The starting design was a 123-residue nanobody modelled against the CRISPR-associated endonuclease Cas2 from Gluconobacter.

Target: MTSWIVSYDLRNAEGSQDYQPLWDYLKAHGAHRVQKSLWFLASPLSAKDLTKMLQSLIHPKDRILVAELVTNSWWVNAMPGTNDWVKANPPSR

Starting nanobody: QVQLQESGGGLVQAGGSLRLSCTASGRILRIYLMGWFRQAPGKEREFVATVNWILGRTDYADSVKGRFTISRDNAKNTVYLQMNSLKPEDTAVYYCAALVVLDTPSGEAGMYWGQGTQVTVSS

Co-folded model of the target and the binder:
Amino acid sequence: MTSWIVSYDLRNAEGSQDYQPLWDYLKAHGAHRVQKSLWFLASPLSAKDLTKMLQSLIHPKDRILVAELVTNSWWVNAMPGTNDWVKANPPSR
Amino acid sequence: QVQLQESGGGLVQAGGSLRLSCTASGRILRIYLMGWFRQAPGKEREFVATVNWILGRTDYADSVKGRFTISRDNAKNTVYLQMNSLKPEDTAVYYCAALVVLDTPSGEAGMYWGQGTQVTVSS
């Protein structure tokens, strides 16, 4: 299990129903929303494979970035529950 | 609650072809996505191909692009992987995966995996 930062820019966004597969994927994997378009997500997939999986759930022109959450990370005014999520899903390095 | 049944694996000579199938069954309200991953001994499981079930868009790993084709039969809840120009490097267990909304009162979604099917490409 690795803790990932997932960030997207849904440039051709439609109503929430068109992105429901993305929201359901994130919910099914216990992802936590940290900022408007940024989530923490625990997954056994590599960054490359997680990105390919998420890319298949969004528009081809949407932007997506997956990066490893490491212990040398810091945030201010993250959405409620961020510290608890990281406590439950600590960085591996 | 959801079962993925793979078939079509086997032994084939380099340059040959195989066609894998995977059928999703069980308490399915809707399929969002189906796809294939593979794992060779001593290596990480890696992405191979997906098809977005609603939009029909396909995505491939660079290593299989131009050789493998993913397709679907919506009526049968079945995804296919046509594997052409097979190489010894393609030897792996191939796993079917699906993101599915369950046909339950809660309407939960989940990611499901098959047991895998062995593909062996001899030189």

It sat across two helical stretches of the target. Its Y32, L99 and A109 covered the one running from target P21 to Y25, while its L33, F37, F47 and M111 lay against the one from target D49 to L57. CDR2 hydrogen-bonded to backbone at the end of that second stretch. Residues are numbered sequentially along each chain, not by an antibody scheme. All structures and binding outcomes here are predictions, untested by experiment.

Each round made substitutions in the best design so far, called the template, and was compared with it.

## Round 1: N52L

N52, in CDR2, hydrogen-bonded to the backbone of target S56. With leucine there, the design came out far behind in the prediction and had no reliable pose. Leucine is similar in size but cannot make that bond, a likely reason.

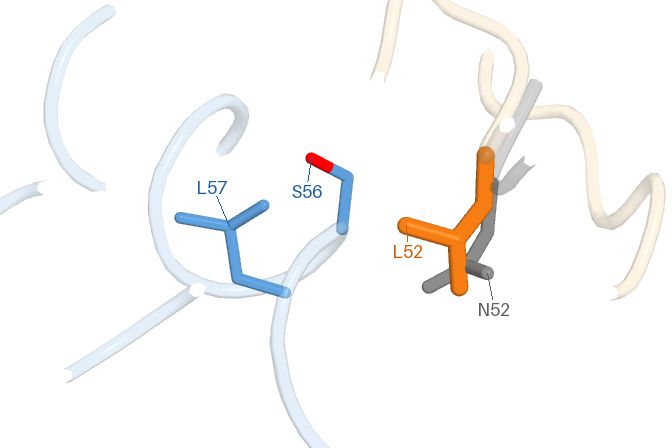
N52L near target S56 and L57, with the old side chain gray, the new one orange and target residues blue. Here and below, any dashes link polar atoms that lie close in one sampled model; the text goes by what most predictions agree on, which may be fewer bonds.

## Round 2: Y32M

Y32, in CDR1, rested on target P21 and D24 and hydrogen-bonded to D24. Methionine fell far behind in the prediction, with no convincing placement. It probably could not replace either the ring against proline or the hydroxyl beside aspartate.

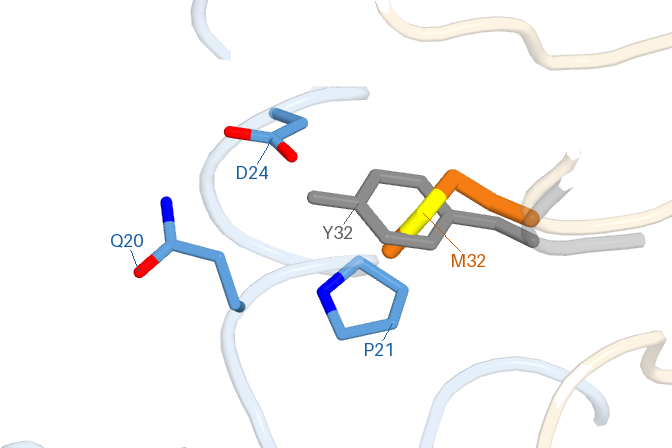
Y32M beside target Q20, P21 and D24.

## Round 3: L99F

L99, in CDR3, lay against target Y25 and L57. Phenylalanine came out far ahead in the prediction and entered the template. It kept those contacts and reached target D24, suggesting that the broad ring filled space leucine had left open.

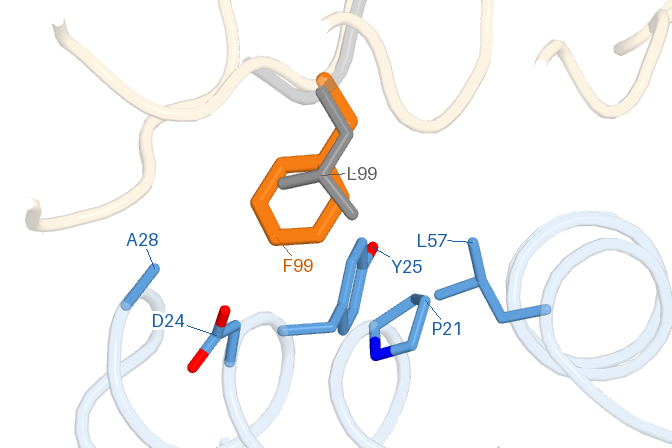
L99F among target P21, D24, Y25, A28 and L57.

## Round 4: N52Y

Tyrosine replaced the asparagine bonded to the target's S56 backbone. The prediction put it far behind, without a trustworthy pose. Its hydroxyl sits at the end of a long, rigid side chain, presumably too far out to stand in for the amide.

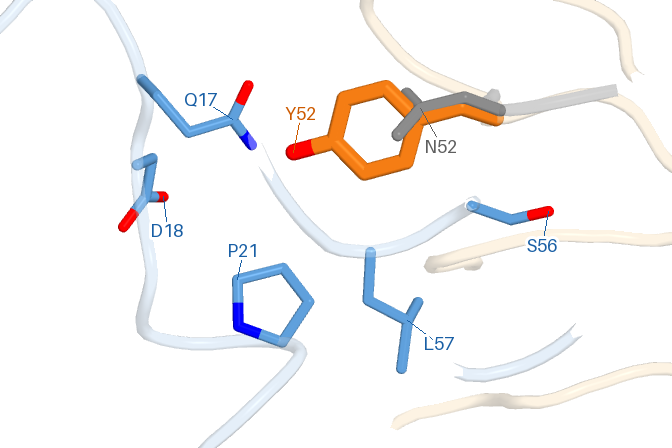
N52Y with target Q17, D18, P21, S56 and L57.

## Round 5: L55R/G110K

Neither L55 in CDR2 nor G110 in CDR3 had a lasting contact with the target. Together the substitutions came out ahead in the prediction and were carried forward. R55 hydrogen-bonded to the backbone of target S16, K110 found no steady partner, and F99 lost touch with target L57. Neither substitution could be credited alone.

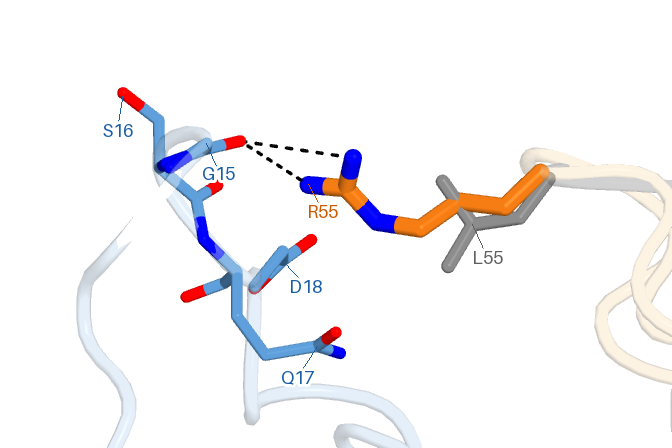
L55R beside target G15, S16, Q17 and D18.

## Round 6: F99L

F99, now against target D24, Y25 and A28, was returned to leucine. The reversal landed far behind in the prediction and gave no dependable pose, reinforcing the inference that this helical surface favored the larger ring.

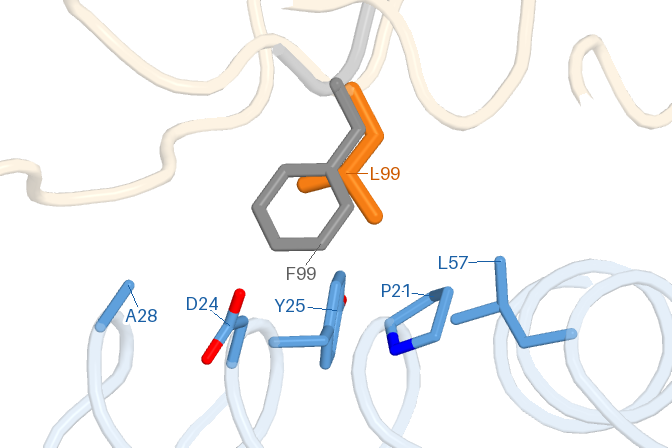
F99L among target P21, D24, Y25, A28 and L57.

## Round 7: N52L

Leucine again replaced N52 and its bond to the target's S56 backbone, on the newer template. It came out behind in the prediction, though less severely than before. L52 only grazed target S56 and L57, and binder T50 lost its hydrogen bond to S56. Binder R57 and D59 picked up contacts with that serine, apparently too little to compensate.

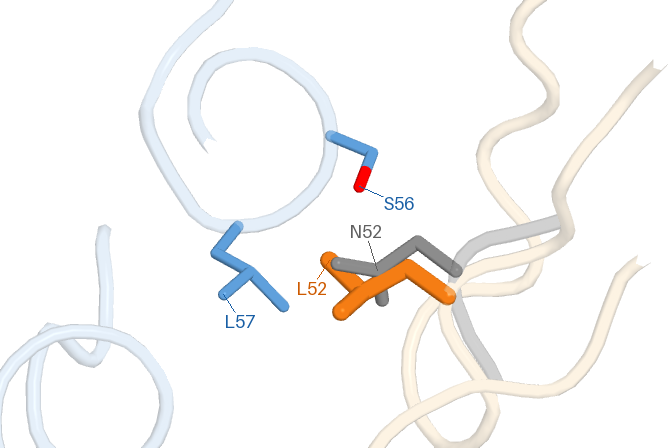
N52L next to target S56 and L57.

## Round 8: W53F

W53, in CDR2, had no persistent target contact. Phenylalanine came out about level in the prediction, and the template stood. It made no steady contact either, although binder R57 gained one with target Q55. Ring size seemed to matter little here.

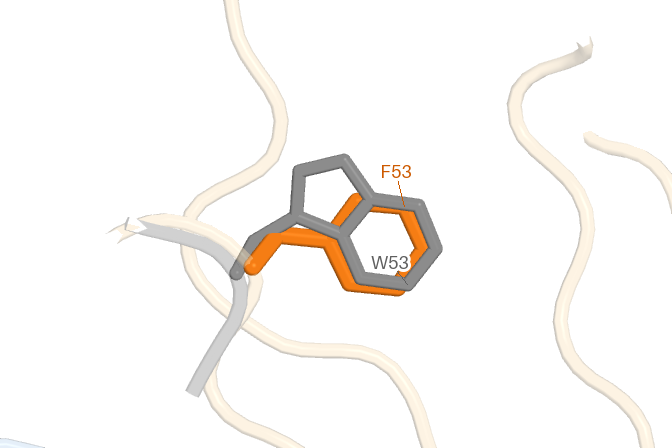
W53F, with no target residue close enough to be drawn.

## Round 9: R55F/A109V

R55 bonded to the target's S16 backbone, and A109, in CDR3, touched target D24. The pair dropped far behind in the prediction and could not be placed with confidence. A ring may have suited the polar loop poorly, or valine may have crowded D24, but the effects could not be separated.

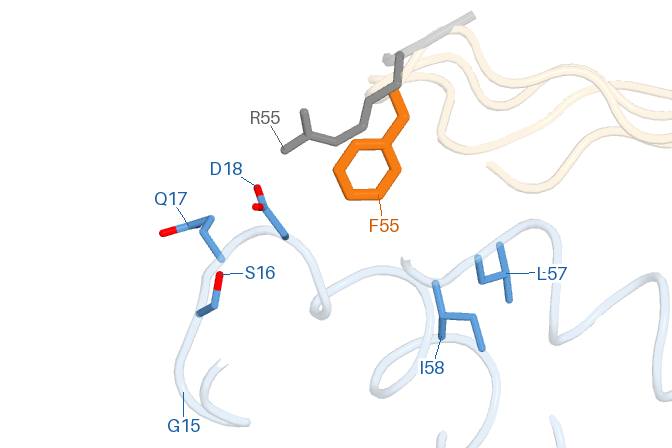
R55F with target G15, S16, Q17, D18, L57 and I58.

## Round 10: L33V

L33, in CDR1, nestled against target M53, S56 and L57. Valine finished behind in the prediction. It reached only L57, and binder T50 lost its bond to target S56, while binder R55 gained contact with target Q17. The shorter side chain probably left this largely hydrophobic patch underfilled.

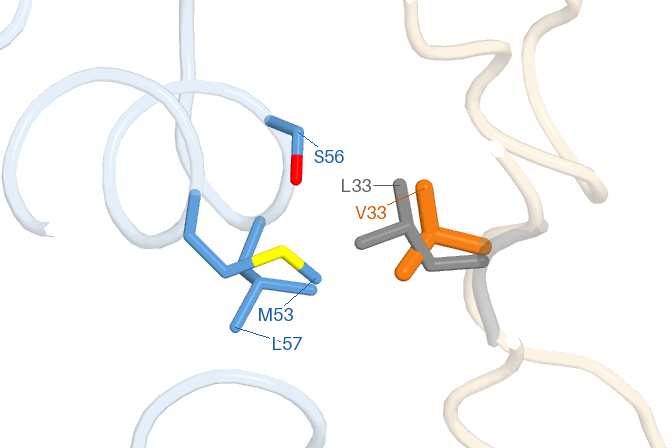
L33V against target M53, S56 and L57.

## Round 11: R55A

Alanine replaced the arginine bonded to the target's S16 backbone. The prediction had the two roughly even, and R55 stayed. A55 made no lasting contact, so the bond appeared dispensable. The gain in round 5 may instead have come from K110 or from removing leucine.

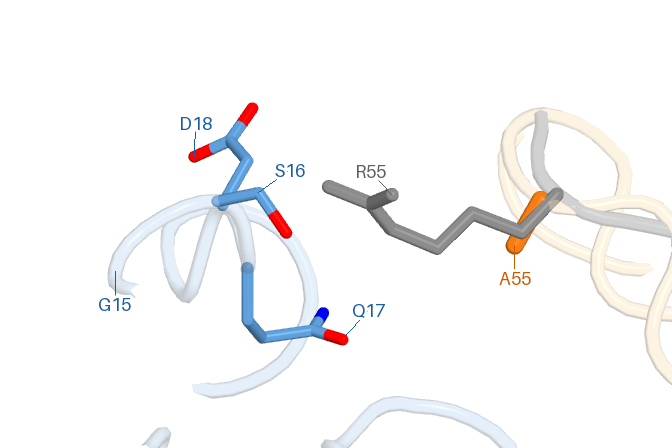
R55A beside target G15, S16, Q17 and D18.

## Round 12: N52E

Glutamate took the place of N52, the partner of the target's S56 backbone, and came out behind in the prediction. E52 merely brushed S56, and binder L33 lost contact with it. New salt bridges, from binder D59 to target K52 and binder D62 to target K48, did not make up the difference. Like leucine and tyrosine, glutamate apparently could not reproduce the compact amide's bond.

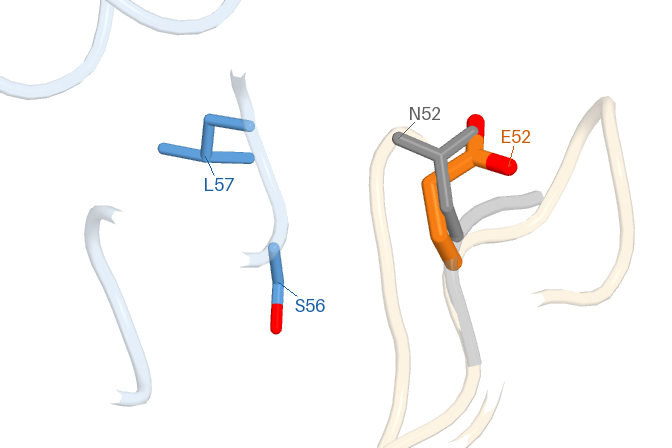
N52E next to target S56 and L57.

## Round 13: R57F

R57, in CDR2, bonded to the backbone of target Q55 and I58 and leaned on target P60. Phenylalanine came out neither ahead nor behind in the prediction and was not kept. It retained the proline contact, while binder D59 formed a salt bridge with target K52, perhaps offsetting the lost hydrogen bonds.

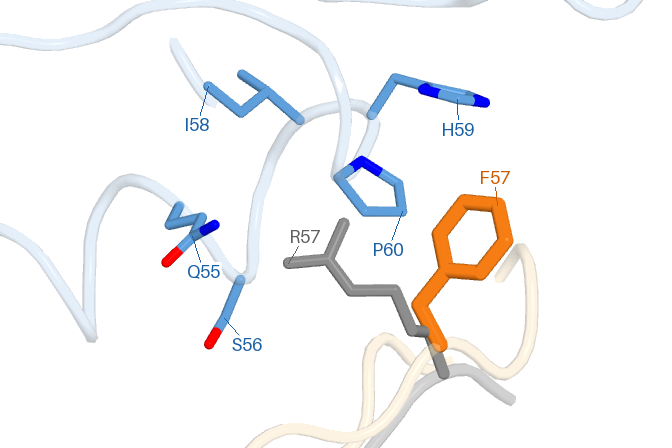
R57F with target Q55, S56, I58, H59 and P60.

## Round 14: M111T

M111, in CDR3, lay against target M53. The prediction placed threonine behind. It only skimmed target Y25 and H29, and was probably too short and polar to cover M53.

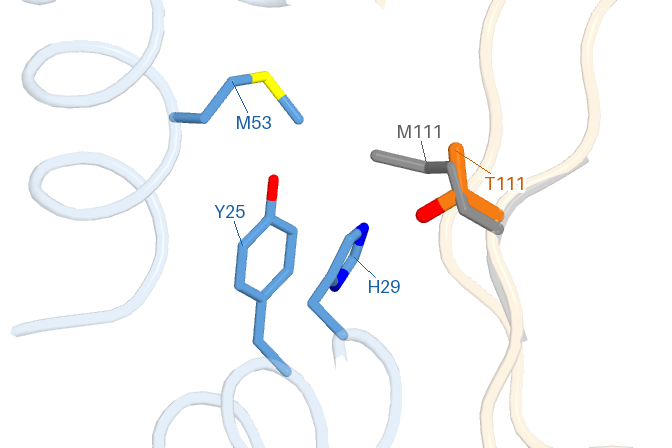
M111T near target Y25, H29 and M53.

## Round 15: M111F

Phenylalanine was next to replace the methionine touching target M53. It too came out behind in the prediction. F111 kept M53 and added target Y25, so the contacts did not explain the loss. Methionine's flexibility may have mattered.

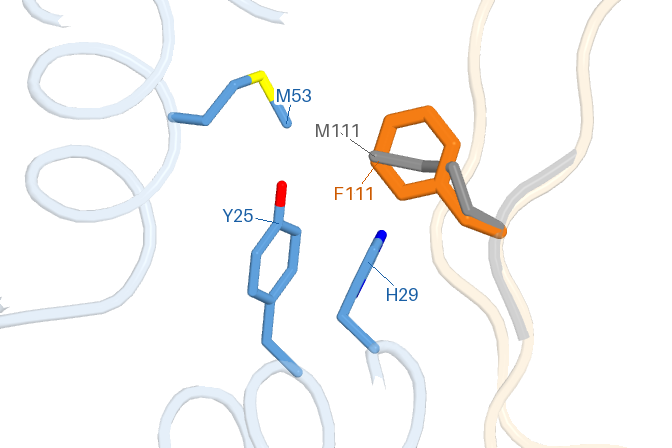
M111F near target Y25, H29 and M53.

## Round 16: D59N

D59, in CDR2, had only a glancing contact with target S56. Asparagine moved ahead in the prediction and became part of the template. It hydrogen-bonded to target Q55, S56 and the K52 backbone, and binder D62 gained a salt bridge with target K52. Unlike aspartate, an amide can donate hydrogen bonds as well as accept them, which likely suited this polar face of the helix.

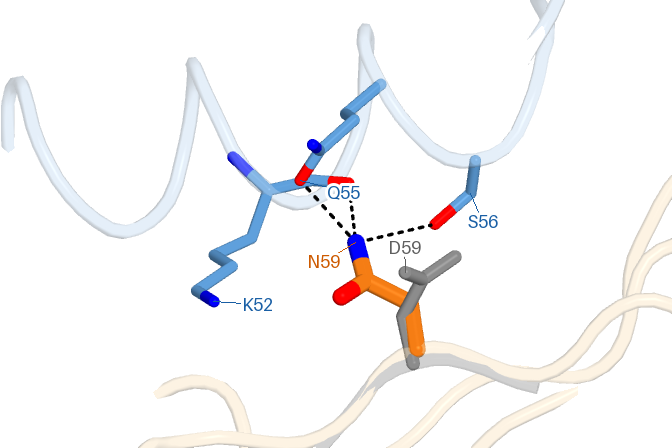
D59N against target K52, Q55 and S56.

## Round 17: N59R

Arginine replaced the asparagine linking target K52, Q55 and S56, and the design came out behind in the prediction. R59 engaged only Q55, lying against it and bonding to its backbone. It was probably too long to hold the same close network.

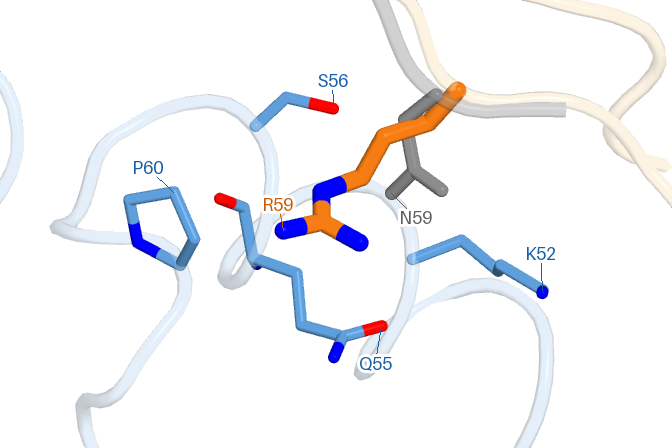
N59R with target K52, Q55, S56 and P60.

## The final design

The best design was that of round 16, carrying L55R/D59N/L99F/G110K. It came out far ahead of the start in the prediction, with a confidently modelled interface.

Final nanobody: QVQLQESGGGLVQAGGSLRLSCTASGRILRIYLMGWFRQAPGKEREFVATVNWIRGRTNYADSVKGRFTISRDNAKNTVYLQMNSLKPEDTAVYYCAAFVVLDTPSGEAKMYWGQGTQVTVSS

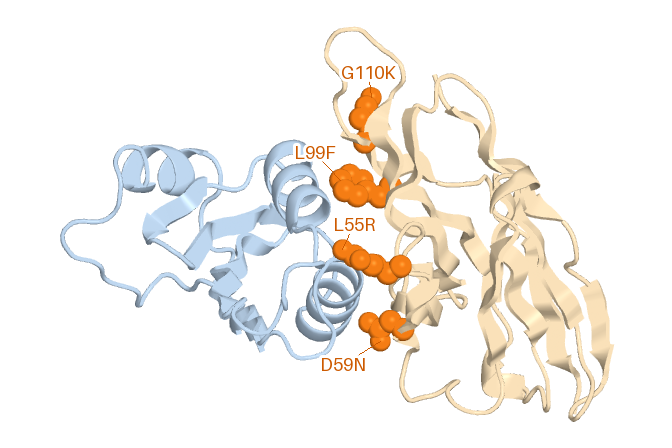
The final complex, with the target pale blue, the binder pale orange and the side chains that differ from the start as orange spheres.

## What this target wants

On the helix bearing target P21, D24, Y25 and A28, the predictions favor aromatic side chains: phenylalanine at binder 99, and tyrosine at 32 with its hydrogen bond to D24. Around target M53 and L57 they favor leucine over valine at binder 33. Methionine is preferred at 111, although it was not a steady contact in the final model. Framework F37 and F47 also cover M53, but were never varied.

Around target K52, Q55 and S56, the predictions favor short, neutral hydrogen-bonding side chains, with asparagine at binder 52 and 59, accompanied by T50. Binder 53, 55 and 57 each tolerated a substitution. The changes to avoid are losing the rings at 32 or 99, shortening 33, putting threonine or phenylalanine at 111, combining F55 with V109, and trading either asparagine for a greasy, bulky or charged residue.